# Interface swaps in a minibinder against a GCN5 family acetyltransferase

The target was a GCN5 family acetyltransferase from Janthinobacterium sp. 1_2014MBL_MicDiv.

Target sequence (possibly a single domain): MKNITVEYRHNFPLDPVDVVRVFDQSGIKRPTDNLPRIARMFAAPCLLLSAWVDNELVGLSRSLTDYAYCCYLSDLAVNRQYQGLGIGKELVKRTQAIIGDEVSLILLAAPDAMSYYPTLDFELAGNAYVVRRKR

Starting binder sequence: MKEVKEKIKELKKLLKKLKKAKSDEEFKKIKDEMMPIFKEALELIKDIDSEFVKNLKQAYEYMLKRKDLTNYGVIIIFSNVIELLEMVVKENE

Folding the sequences together gives this model.
Amino acid sequence: MKNITVEYRHNFPLDPVDVVRVFDQSGIKRPTDNLPRIARMFAAPCLLLSAWVDNELVGLSRSLTDYAYCCYLSDLAVNRQYQGLGIGKELVKRTQAIIGDEVSLILLAAPDAMSYYPTLDFELAGNAYVVRRKR
Amino acid sequence: MKEVKEKIKELKKLLKKLKKAKSDEEFKKIKDEMMPIFKEALELIKDIDSEFVKNLKQAYEYMLKRKDLTNYGVIIIFSNVIELLEMVVKENE
């Protein structure tokens, strides 16, 4: 295993083209063909953590939170070439550390990630309801 | 901190203009006007031991290194810069 140093940044501003690249490299399904929409998502107030290798963005987590009660983890994306190094776990861990013990961390798992989040101590919530976006 | 507050005020005015720029030429002109103001603000606070100052230094170097930032990226970065400068002022009042 090569020695890889991962740097984590808290609320470091990201160029939307770099976000698009990481989203595409991670396989997460986001509207990456609509740069203005990605720009709007990342211009909104949020808890943004990013992971960097050799000054290249390789992962990120974007959450919406009041820091008092709830936190919705909207995007967790790690470049496939850097998966398996614990980056996703570390991004979640840092999110939890920042929001503290009084805040619920909530997410909707992609179908292929349903087995991943229990390994990070998430429990399945049977009482969630959603109105799906149309686009 | 008075001088830093004046830099913040200048940057806020220019950011509003930047968001409304009608061409890439106008956008670049405003960005090029904002960069020295950012540098001057950073020089005023560079010796303060603060996480915000560290982040500001990192953002400034990032903007110098990245010749390919999009207009969206520039706007997002300067919005963050203004917030960080405001936090430095608040921390040192």
């Amino acid at each position: 295993m090569k020695n890889i140093t991962v740097e984590y940044r808290h609320n470091f501003p990201l160029d939307p083209v770099d976000v698009v690249r990481v989203f595409d490299q991670s396989g997460i399904k986001r509207p990456t063909d609509n740069l203005p929409r990605i720009a709007r998502m990342f211009a909104a107030p949020c808890l943004l953590l990013s992971a960097w290798v050799d000054n290249e963005l390789v992962g990120l987590s974007r959450s919406l939170t009041d820091y008092a009660y709830c936190c919705y983890l909207s995007d967790l994306a790690v470049n496939r070439q850097y998966q398996g190094l614990g980056i996703g776990k570390e991004l979640v861990k840092r999110t939890q550390a920042i929001i503290g013990d009084e805040v619920s961390l909530i997410l909707l798992a992609a179908p292929d990630a349903m087995s991943y989040y229990p390994t990070l101590d998430f429990e399945l919530a049977g009482n969630a309801y959603v109105v799906r976006r149309k686009r | 901190m008075k001088e830093v507050k004046e830099k913040i005020k200048e940057l806020k005015k220019l950011l509003k203009k930047l968001k409304k720029a009608k061409s890439d030429e106008e956008f670049k002109k405003i960005k090029d006007e904002m960069m020295p103001i950012f540098k001057e603000a950073l020089e005023l606070i560079k010796d303060i031991d603060s996480e915000f100052v560290k982040n500001l230094k990192q953002a400034y170097e990032y903007m110098l290194k990245r010749k390919d930032l999009t207009n969206y990226g520039v706007i997002i970065i300067f919005s963050n810069v203004i917030e960080l400068l405001e936090m430095v002022v608040k921390e040192n009042e």

All structures and binding effects were computed rather than measured, and may be mistaken.

## 1. Mutant N55Q

Bearing the N55Q swap, the binder was predicted to bind the target more strongly than the starting design did. Binder position 55, on helix 3, only grazed target His10 with either side chain. Glutamine kept the amide and extended its reach by one methylene, but the contacts did not explain the gain. This mutant became the running best.

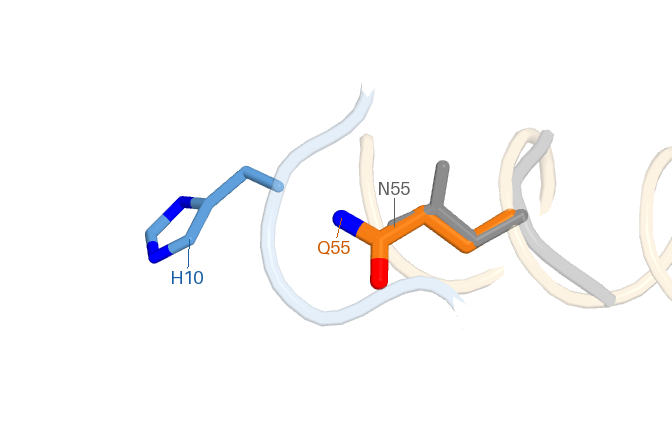
N55Q beside target His10, with the old side chain in gray, the new one in orange and the target residue in blue. Here and below, any dashes link polar atoms that lie close in one sampled model; some don't hold up in repeat predictions, and the text doesn't count them.

## 2. Mutant Y62M

Y62M in the binder greatly weakened predicted binding. On helix 3, Tyr62 had rested against target Phe12 and Trp52 and hydrogen-bonded to target Asp18. Methionine kept only the Phe12 contact, and binder Gln58 also lost its packing against target Arg9. In this design, a flexible thioether seemed a poor replacement for a ring that met both target aromatics. The swap was dropped.

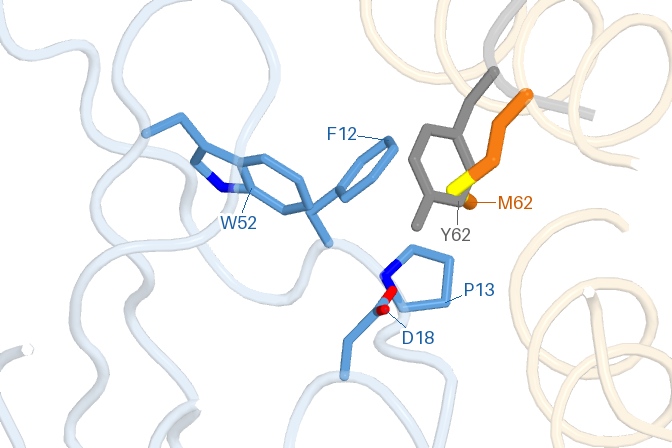
Y62M with target Phe12, Pro13, Asp18 and Trp52.

## 3. Mutant Q55A/Q58F/Y62F

Under Q55A/Q58F/Y62F, the modelled interaction with the target was essentially unaffected. On helix 3, Phe58 gave up the glutamine's hydrogen bond to target Glu7 but lay against Glu7, Arg9, Phe12 and Trp52. Binder Phe62, lacking a hydroxyl, lost the bond to target Asp18, kept both aromatic partners and reached the target's Asn55. Binder Ala55 only brushed target Arg9.

The binder also shifted: its Ile77 met target Phe12, its Tyr72 left target Leu35, Pro36 and Ala39, and its Arg66 bonded to the backbone of target Asn55 while nearing the like-charged Arg21. Gains and losses may have cancelled. None of the swaps was kept.

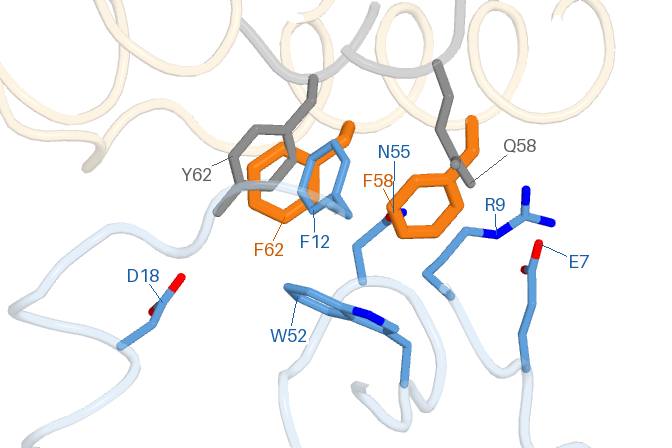
Q58F and Y62F with target Glu7, Arg9, Phe12, Asp18, Trp52 and Asn55.

## 4. Mutant R66Y

Under R66Y, the computed affinity moved sharply downward. Arg66, in the binder loop between helices 3 and 4, had formed a salt bridge with target Asp18, which a neutral tyrosine could not reproduce. The mutant could not be placed reliably on the target, suggesting that the charge pair helped anchor the loop. Arg66 stayed.

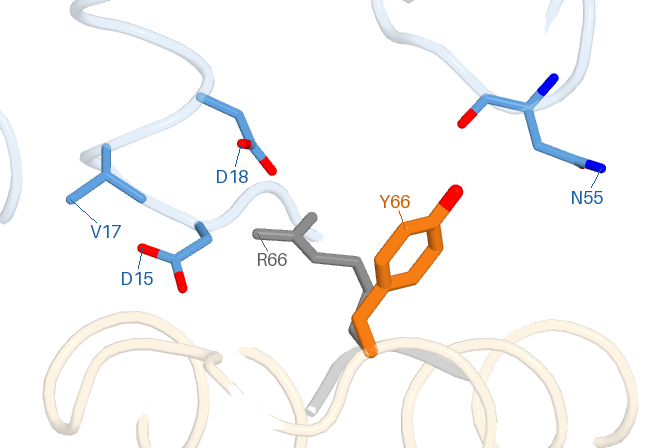
R66Y laid onto the earlier design's pose, with target Asp15, Val17, Asp18 and Asn55.

## 5. Mutant Q58V/Y62I/I77F

For Q58V/Y62I/I77F, the predicted strength of binding shrank greatly, and no dependable complex emerged. The helix 3 swaps put β-branched aliphatic residues in place of side chains that had hydrogen-bonded to target Glu7 and Asp18. On helix 4, a bulky ring replaced Ile77, which had fitted against target Pro13. Lost contacts or crowding could have been responsible, and the running best was unchanged.

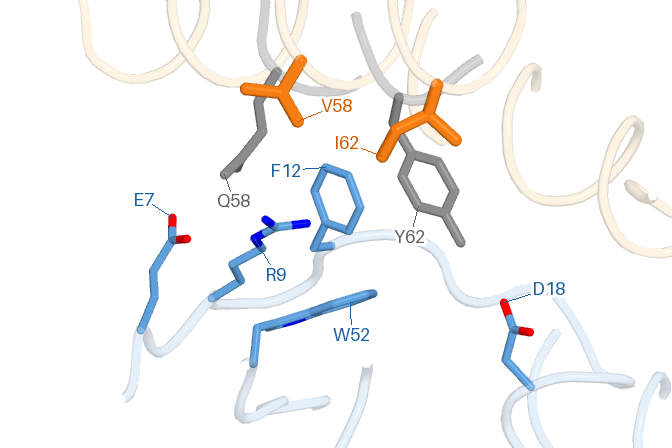
Y62I and Q58V with target Glu7, Arg9, Phe12, Asp18 and Trp52.

## 6. Mutant K54E/K65R/T70H

Bearing K54E/K65R/T70H, the binder was expected to bind more strongly. In the binder loop, His70 kept the backbone hydrogen bond to target Asp15 and the contact with Val17. It gave up threonine's other contacts with Asp15 but reached target Leu35, so the larger ring may have helped by covering more nonpolar surface.

On helix 3, position 54 made no lasting target contact before or after, and position 65 still only skimmed target Asn55. Binder Ile76 lost contact with target Pro13. No swap could be credited alone, and all three entered the running best.

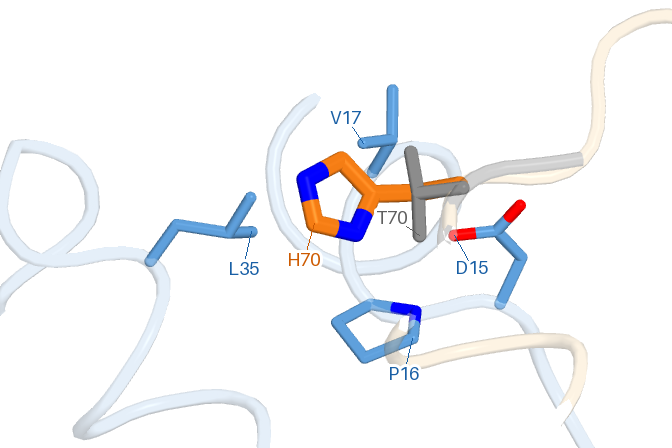
T70H with target Asp15, Pro16, Val17 and Leu35.

## 7. Mutant Q58L/A59V/L84N

Q58L/A59V/L84N in the binder strengthened predicted binding. On helix 3, Ala59 had scarcely reached target Phe12, whereas valine sat against both Phe12 and Pro13, plausibly filling a small hydrophobic gap. Binder Leu58 lost the hydrogen bond to target Glu7 but stayed on Arg9 and Phe12. Position 84, on helix 4, had no stable target contact in either form.

Binder Gln55 and Asn80 also gained hydrogen bonds to the backbone of target Asn11, consistent with a closer fit along that target loop. All three swaps were carried forward.

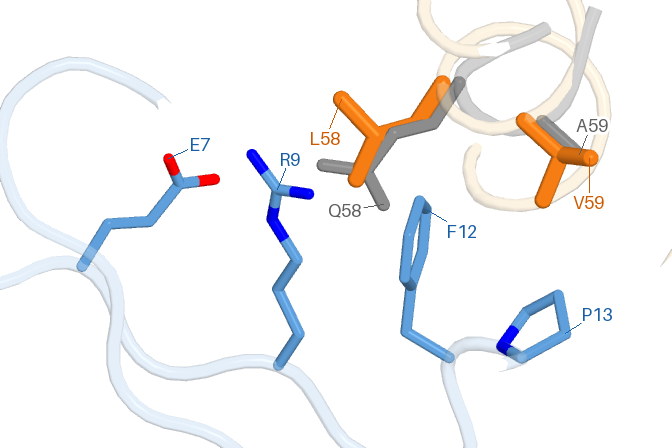
Q58L and A59V with target Glu7, Arg9, Phe12 and Pro13.

## 8. Mutant V59T/D68E/H70Q

Under V59T/D68E/H70Q, the modelled interaction was strongly disfavoured, and the binder's placement was uncertain. Threonine introduced a hydroxyl where Val59 had met target Phe12 and Pro13. In the loop, glutamine replaced the ring that had covered target Val17 and Leu35, and glutamate lengthened an acidic side chain near target Asp15. Buried polarity and charge repulsion were both possible causes. The swaps were discarded.

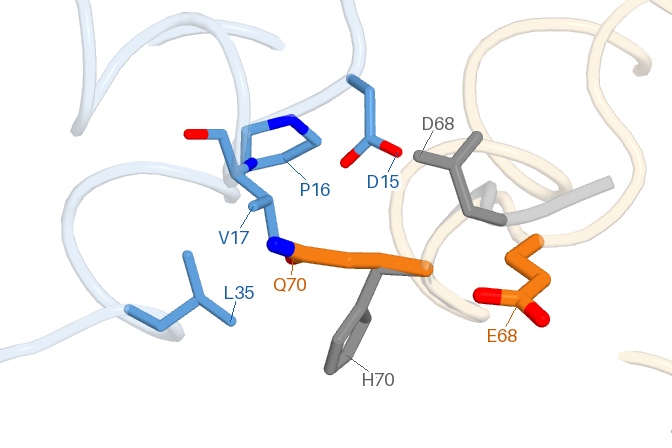
H70Q and D68E laid onto the earlier design's pose, with target Asp15, Pro16, Val17 and Leu35.

## 9. Mutant L69Y

Under L69Y, the predicted affinity fell steeply. Leu69, in the binder loop, had nestled against target Asp15, which the larger tyrosine hardly contacted. Binder Tyr72 also lost target Pro16. New contacts, from binder Gln55 to target Phe12 and from binder Tyr62 to the backbone of target Asp15, did not compensate. The ring may have disturbed the seating of the loop and adjoining helix 4. Leu69 was retained.

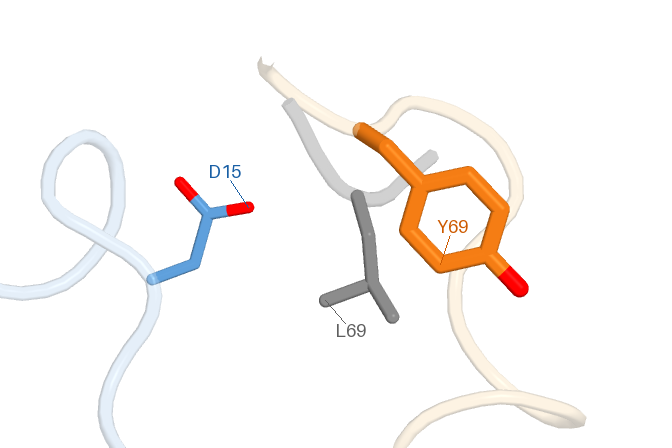
L69Y beside target Asp15.

## 10. Mutant I77Q

For I77Q, the computed strength of binding shrank markedly. On helix 4, glutamine still lay against target Pro13 and added a hydrogen bond to its backbone, but binder Asn80 lost its bond to the backbone of target Asn11. The new bond probably did not repay that loss and the cost of removing water from an amide at a nonpolar contact. Ile77 was kept.

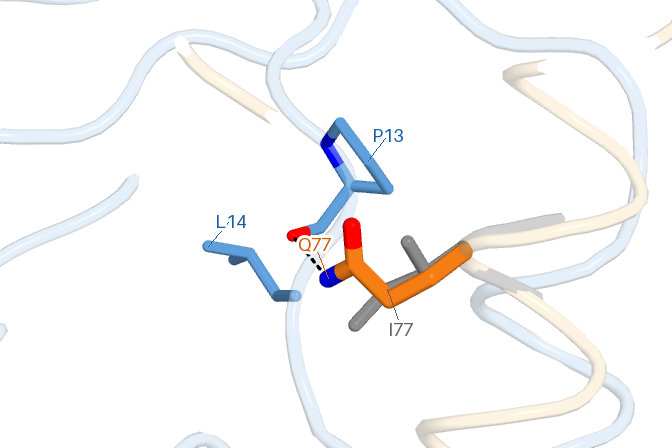
I77Q with target Pro13 and Leu14.

## 11. Mutant Q55Y/Y62F/Y72V

Bearing Q55Y/Y62F/Y72V, the binder was predicted to bind far less strongly. Tyr72, on helix 4, had spanned target Pro16, Leu35, Pro36 and Ala39, while valine reached only Pro16. Binder Phe62 traded the hydrogen bond to target Asp18 for contact with target Asn55. Binder Tyr55 kept the bond to the target Asn11 backbone and added packing against Phe12 and Pro13.

Elsewhere in the binder, Arg66 approached target Arg21, Ile76 left target Ala43, and Asn80 lost its bond to target Asn11. The smaller residue at 72 may have contributed, although mutant 3 had lost the same Tyr72 contacts without a net cost. The running best stood.

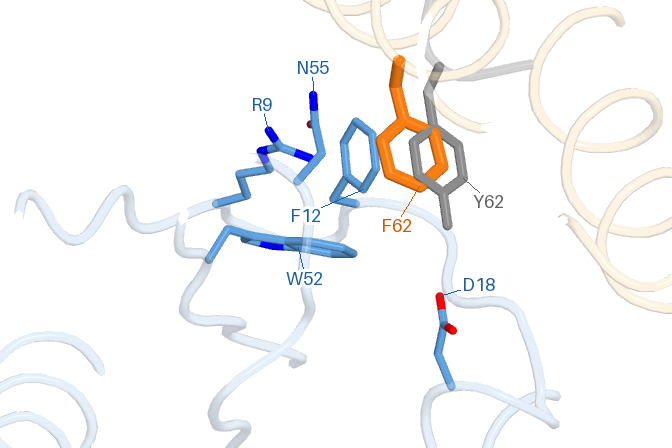
Y62F with target Arg9, Phe12, Asp18, Trp52 and Asn55.

## 12. Mutant D68N/G73N/N80Y

D68N/G73N/N80Y in the binder severely weakened predicted binding and left no trustworthy bound arrangement. Gly73, on helix 4, had lain just within reach of target Asp15 and Pro16, where a side chain might not fit. On the same helix, tyrosine replaced the amide that had bonded to the target Asn11 backbone. The loop swap neutralized a residue in marginal contact with target Asp15. The effects could not be separated, and no swap was kept.

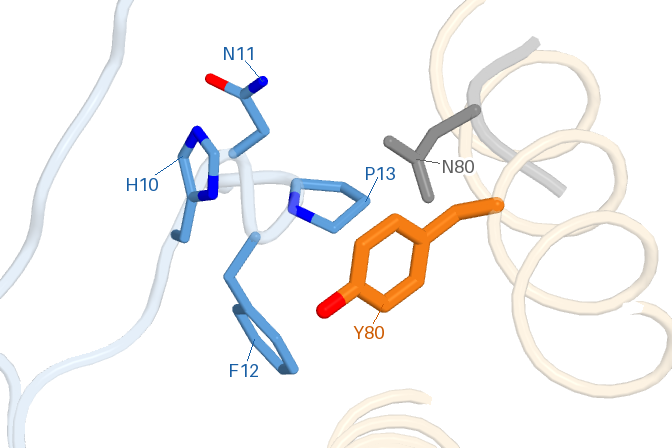
N80Y with target His10, Asn11, Phe12 and Pro13.

## 13. Mutant L58Q

Under L58Q, the computed interaction was largely unaffected. The restored glutamine regained its hydrogen bond to target Glu7 and, like leucine, lay against target Arg9 and Phe12. This reversion suggested that the gain in mutant 7 had owed more to A59V or L84N, of which only the former contacted the target. Leu58 remained in the running best.

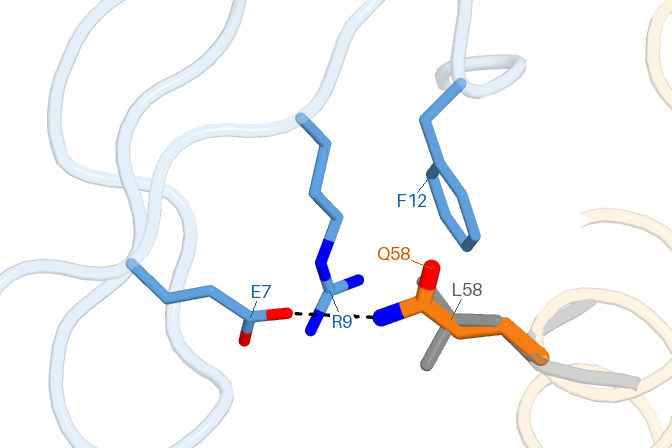
L58Q with target Glu7, Arg9 and Phe12.

## 14. Mutant L58Y/G73K/N80V

Under L58Y/G73K/N80V, the expected affinity moved far downward, with no reliable pose. Tyrosine added bulk beside target Arg9 and Phe12, lysine placed a long chain near target Asp15 and Pro16, and valine could not form the side-chain bond to target Asn11. As in mutant 12, binder Gly73 and Asn80 were replaced together, hinting that at least one of them mattered. The swaps were dropped.

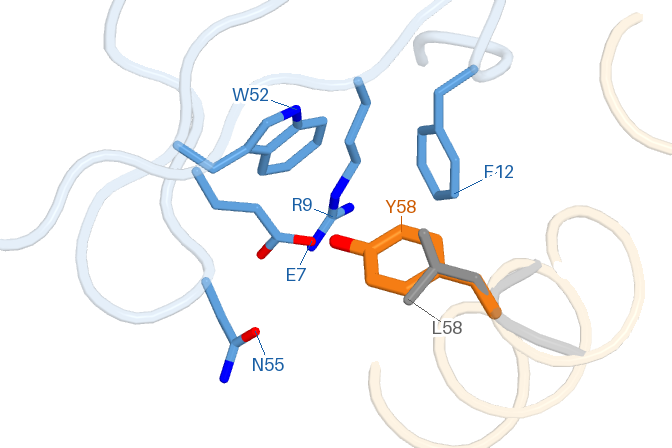
L58Y laid onto the earlier design's pose, with target Glu7, Arg9, Phe12, Trp52 and Asn55.

## 15. Mutant H70S

For H70S, the predicted strength of binding persisted at about the same level. Serine lost the packing against target Val17 and Leu35, but kept the backbone hydrogen bond to target Asp15 and added a side-chain bond to it. This loop position appeared able to trade nonpolar contact for polar contact, which cast doubt on Leu35 packing as the sole source of the gain in mutant 6. His70 was retained.

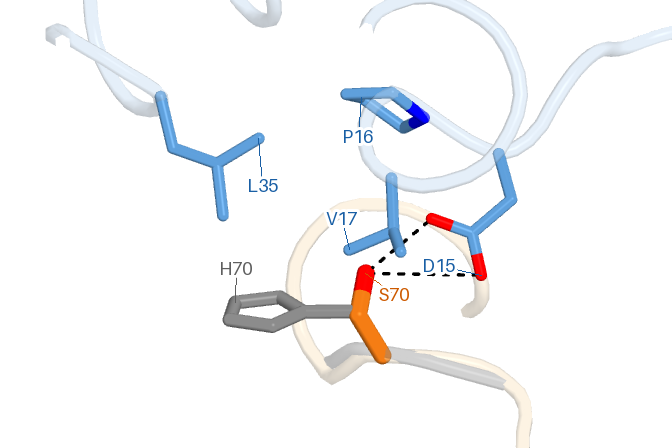
H70S with target Asp15, Pro16, Val17 and Leu35.

## 16. Mutant Y62M

Bearing Y62M, the running best was now predicted to bind with roughly unchanged strength. As in mutant 2, methionine kept target Phe12 and lost Trp52 and Asp18. This time, however, binder position 58 stayed on target Arg9, and binder Gln55 gained contact with target Phe12. The swaps acquired since, perhaps neighbouring Val59, may have made helix 3 less dependent on the tyrosine. Tyr62 was kept.

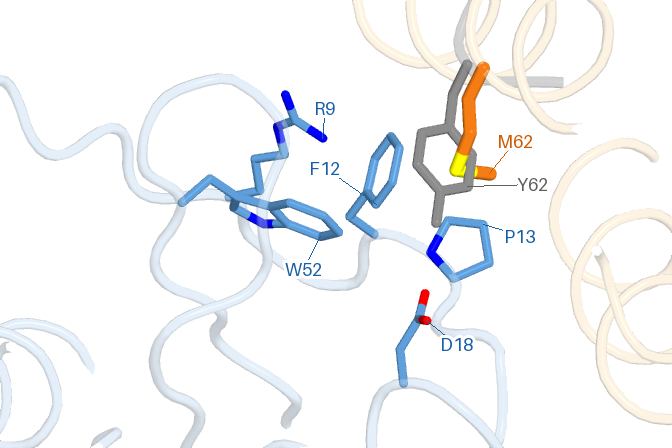
Y62M with target Arg9, Phe12, Pro13, Asp18 and Trp52.

## 17. Mutant V59Y/Y62V/N80M

V59Y/Y62V/N80M in the binder greatly weakened modelled binding, and no convincing placement was found. Tyrosine may have overfilled the space that Val59 had occupied beside target Phe12 and Pro13. Valine at 62 was probably too short to reach target Trp52, and methionine at 80 lacked the amide that had bonded to target Asn11. None of these was carried forward.

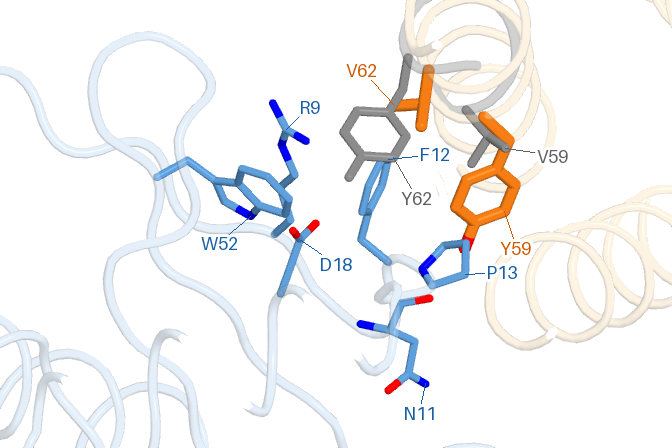
Y62V and V59Y laid onto the earlier design's pose, with target Arg9, Asn11, Phe12, Pro13, Asp18 and Trp52.

## 18. Mutant Q55T/V59M/N80M

Under Q55T/V59M/N80M, the predicted interaction was disfavoured. Binder Met59 still covered target Phe12 and Pro13, and binder Met80 still met Pro13, while the shorter Thr55 made no persistent contact. Neither position 55 nor 80 bonded to the target Asn11 backbone any longer. With the packing preserved, these lost hydrogen bonds were a plausible cause. The running best was unchanged.

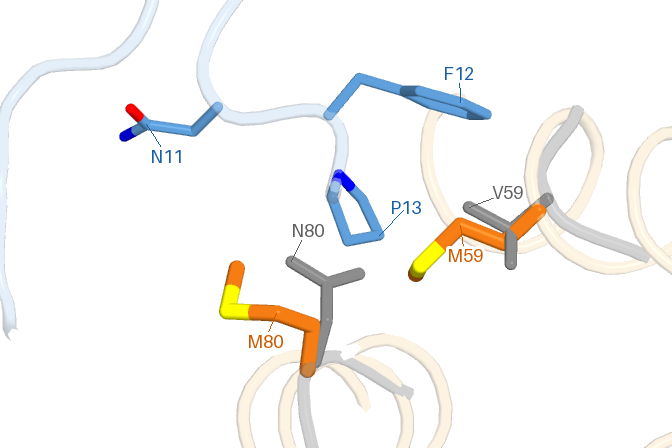
V59M and N80M with target Asn11, Phe12 and Pro13.

## 19. Mutant Q55E/L58E/R66E

For Q55E/L58E/R66E, the computed strength of binding shrank drastically, and the bound position became uncertain. Binder Glu66 put a negative charge where arginine had paired with target Asp18. The other carboxylates replaced a hydrogen-bond partner of the target Asn11 backbone and a leucine lying on target Phe12, near Glu7. Repulsion and burial of charge were likely contributors. The swaps were discarded.

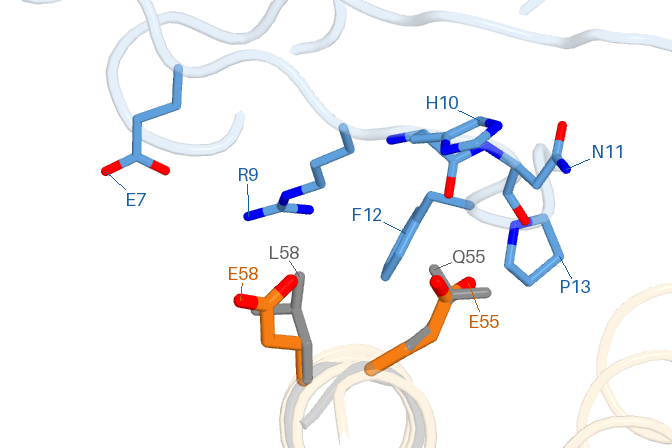
Q55E and L58E with target Glu7, Arg9, His10, Asn11, Phe12 and Pro13.

## Final design and target preferences

The overall best was mutant 7, which carried K54E/N55Q/Q58L/A59V/K65R/T70H/L84N relative to the start. It was predicted to bind far more strongly than the starting design, with a confidently modelled interface. In that model, binder Arg65 hydrogen-bonded to target Asn55, although it also lay near the like-charged target Arg9.

Final binder sequence: MKEVKEKIKELKKLLKKLKKAKSDEEFKKIKDEMMPIFKEALELIKDIDSEFVEQLKLVYEYMLRRKDLHNYGVIIIFSNVIENLEMVVKENE

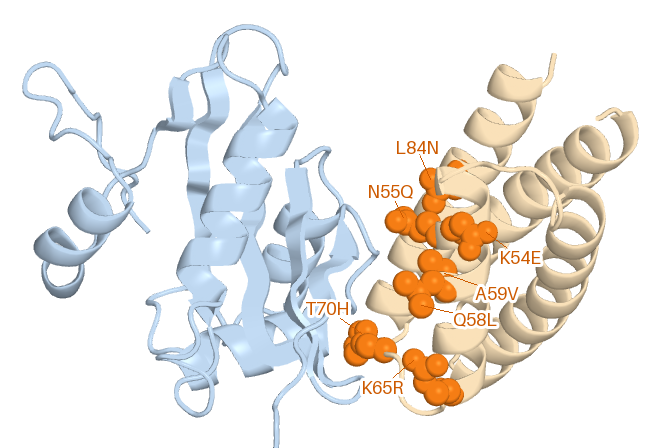
The final complex, with the target in pale blue, the binder in pale orange and side chains that differ from the start as orange spheres.

The predictions favoured a binder that covered target Phe12 and Pro13 with compact nonpolar side chains, Val59 and Ile77, and flanked them with amides, Gln55 and Asn80, bonded to the target Asn11 backbone. In the binder loop they favoured Arg66 paired with target Asp18, Leu69 against target Asp15, and a backbone bond to Asp15 from histidine or serine at 70. Binder position 58 accepted leucine or glutamine. Binder Tyr62 joined target Phe12, Trp52 and Asp18, although the need for it depended on the surrounding sequence. Binder Tyr72 and Ile76 covered target Pro16 and the nearby helix, but neither was tested alone.

The predictions argued against tyrosine at binder position 66 or 69 and against a polar glutamine at 77. Less directly, through combined swaps, they discouraged adding a side chain at 73, shrinking 72, removing the amides at 55 and 80, placing a polar or large residue at 59 or a β-branched one at 62, and making positions 55, 58 and 66 acidic.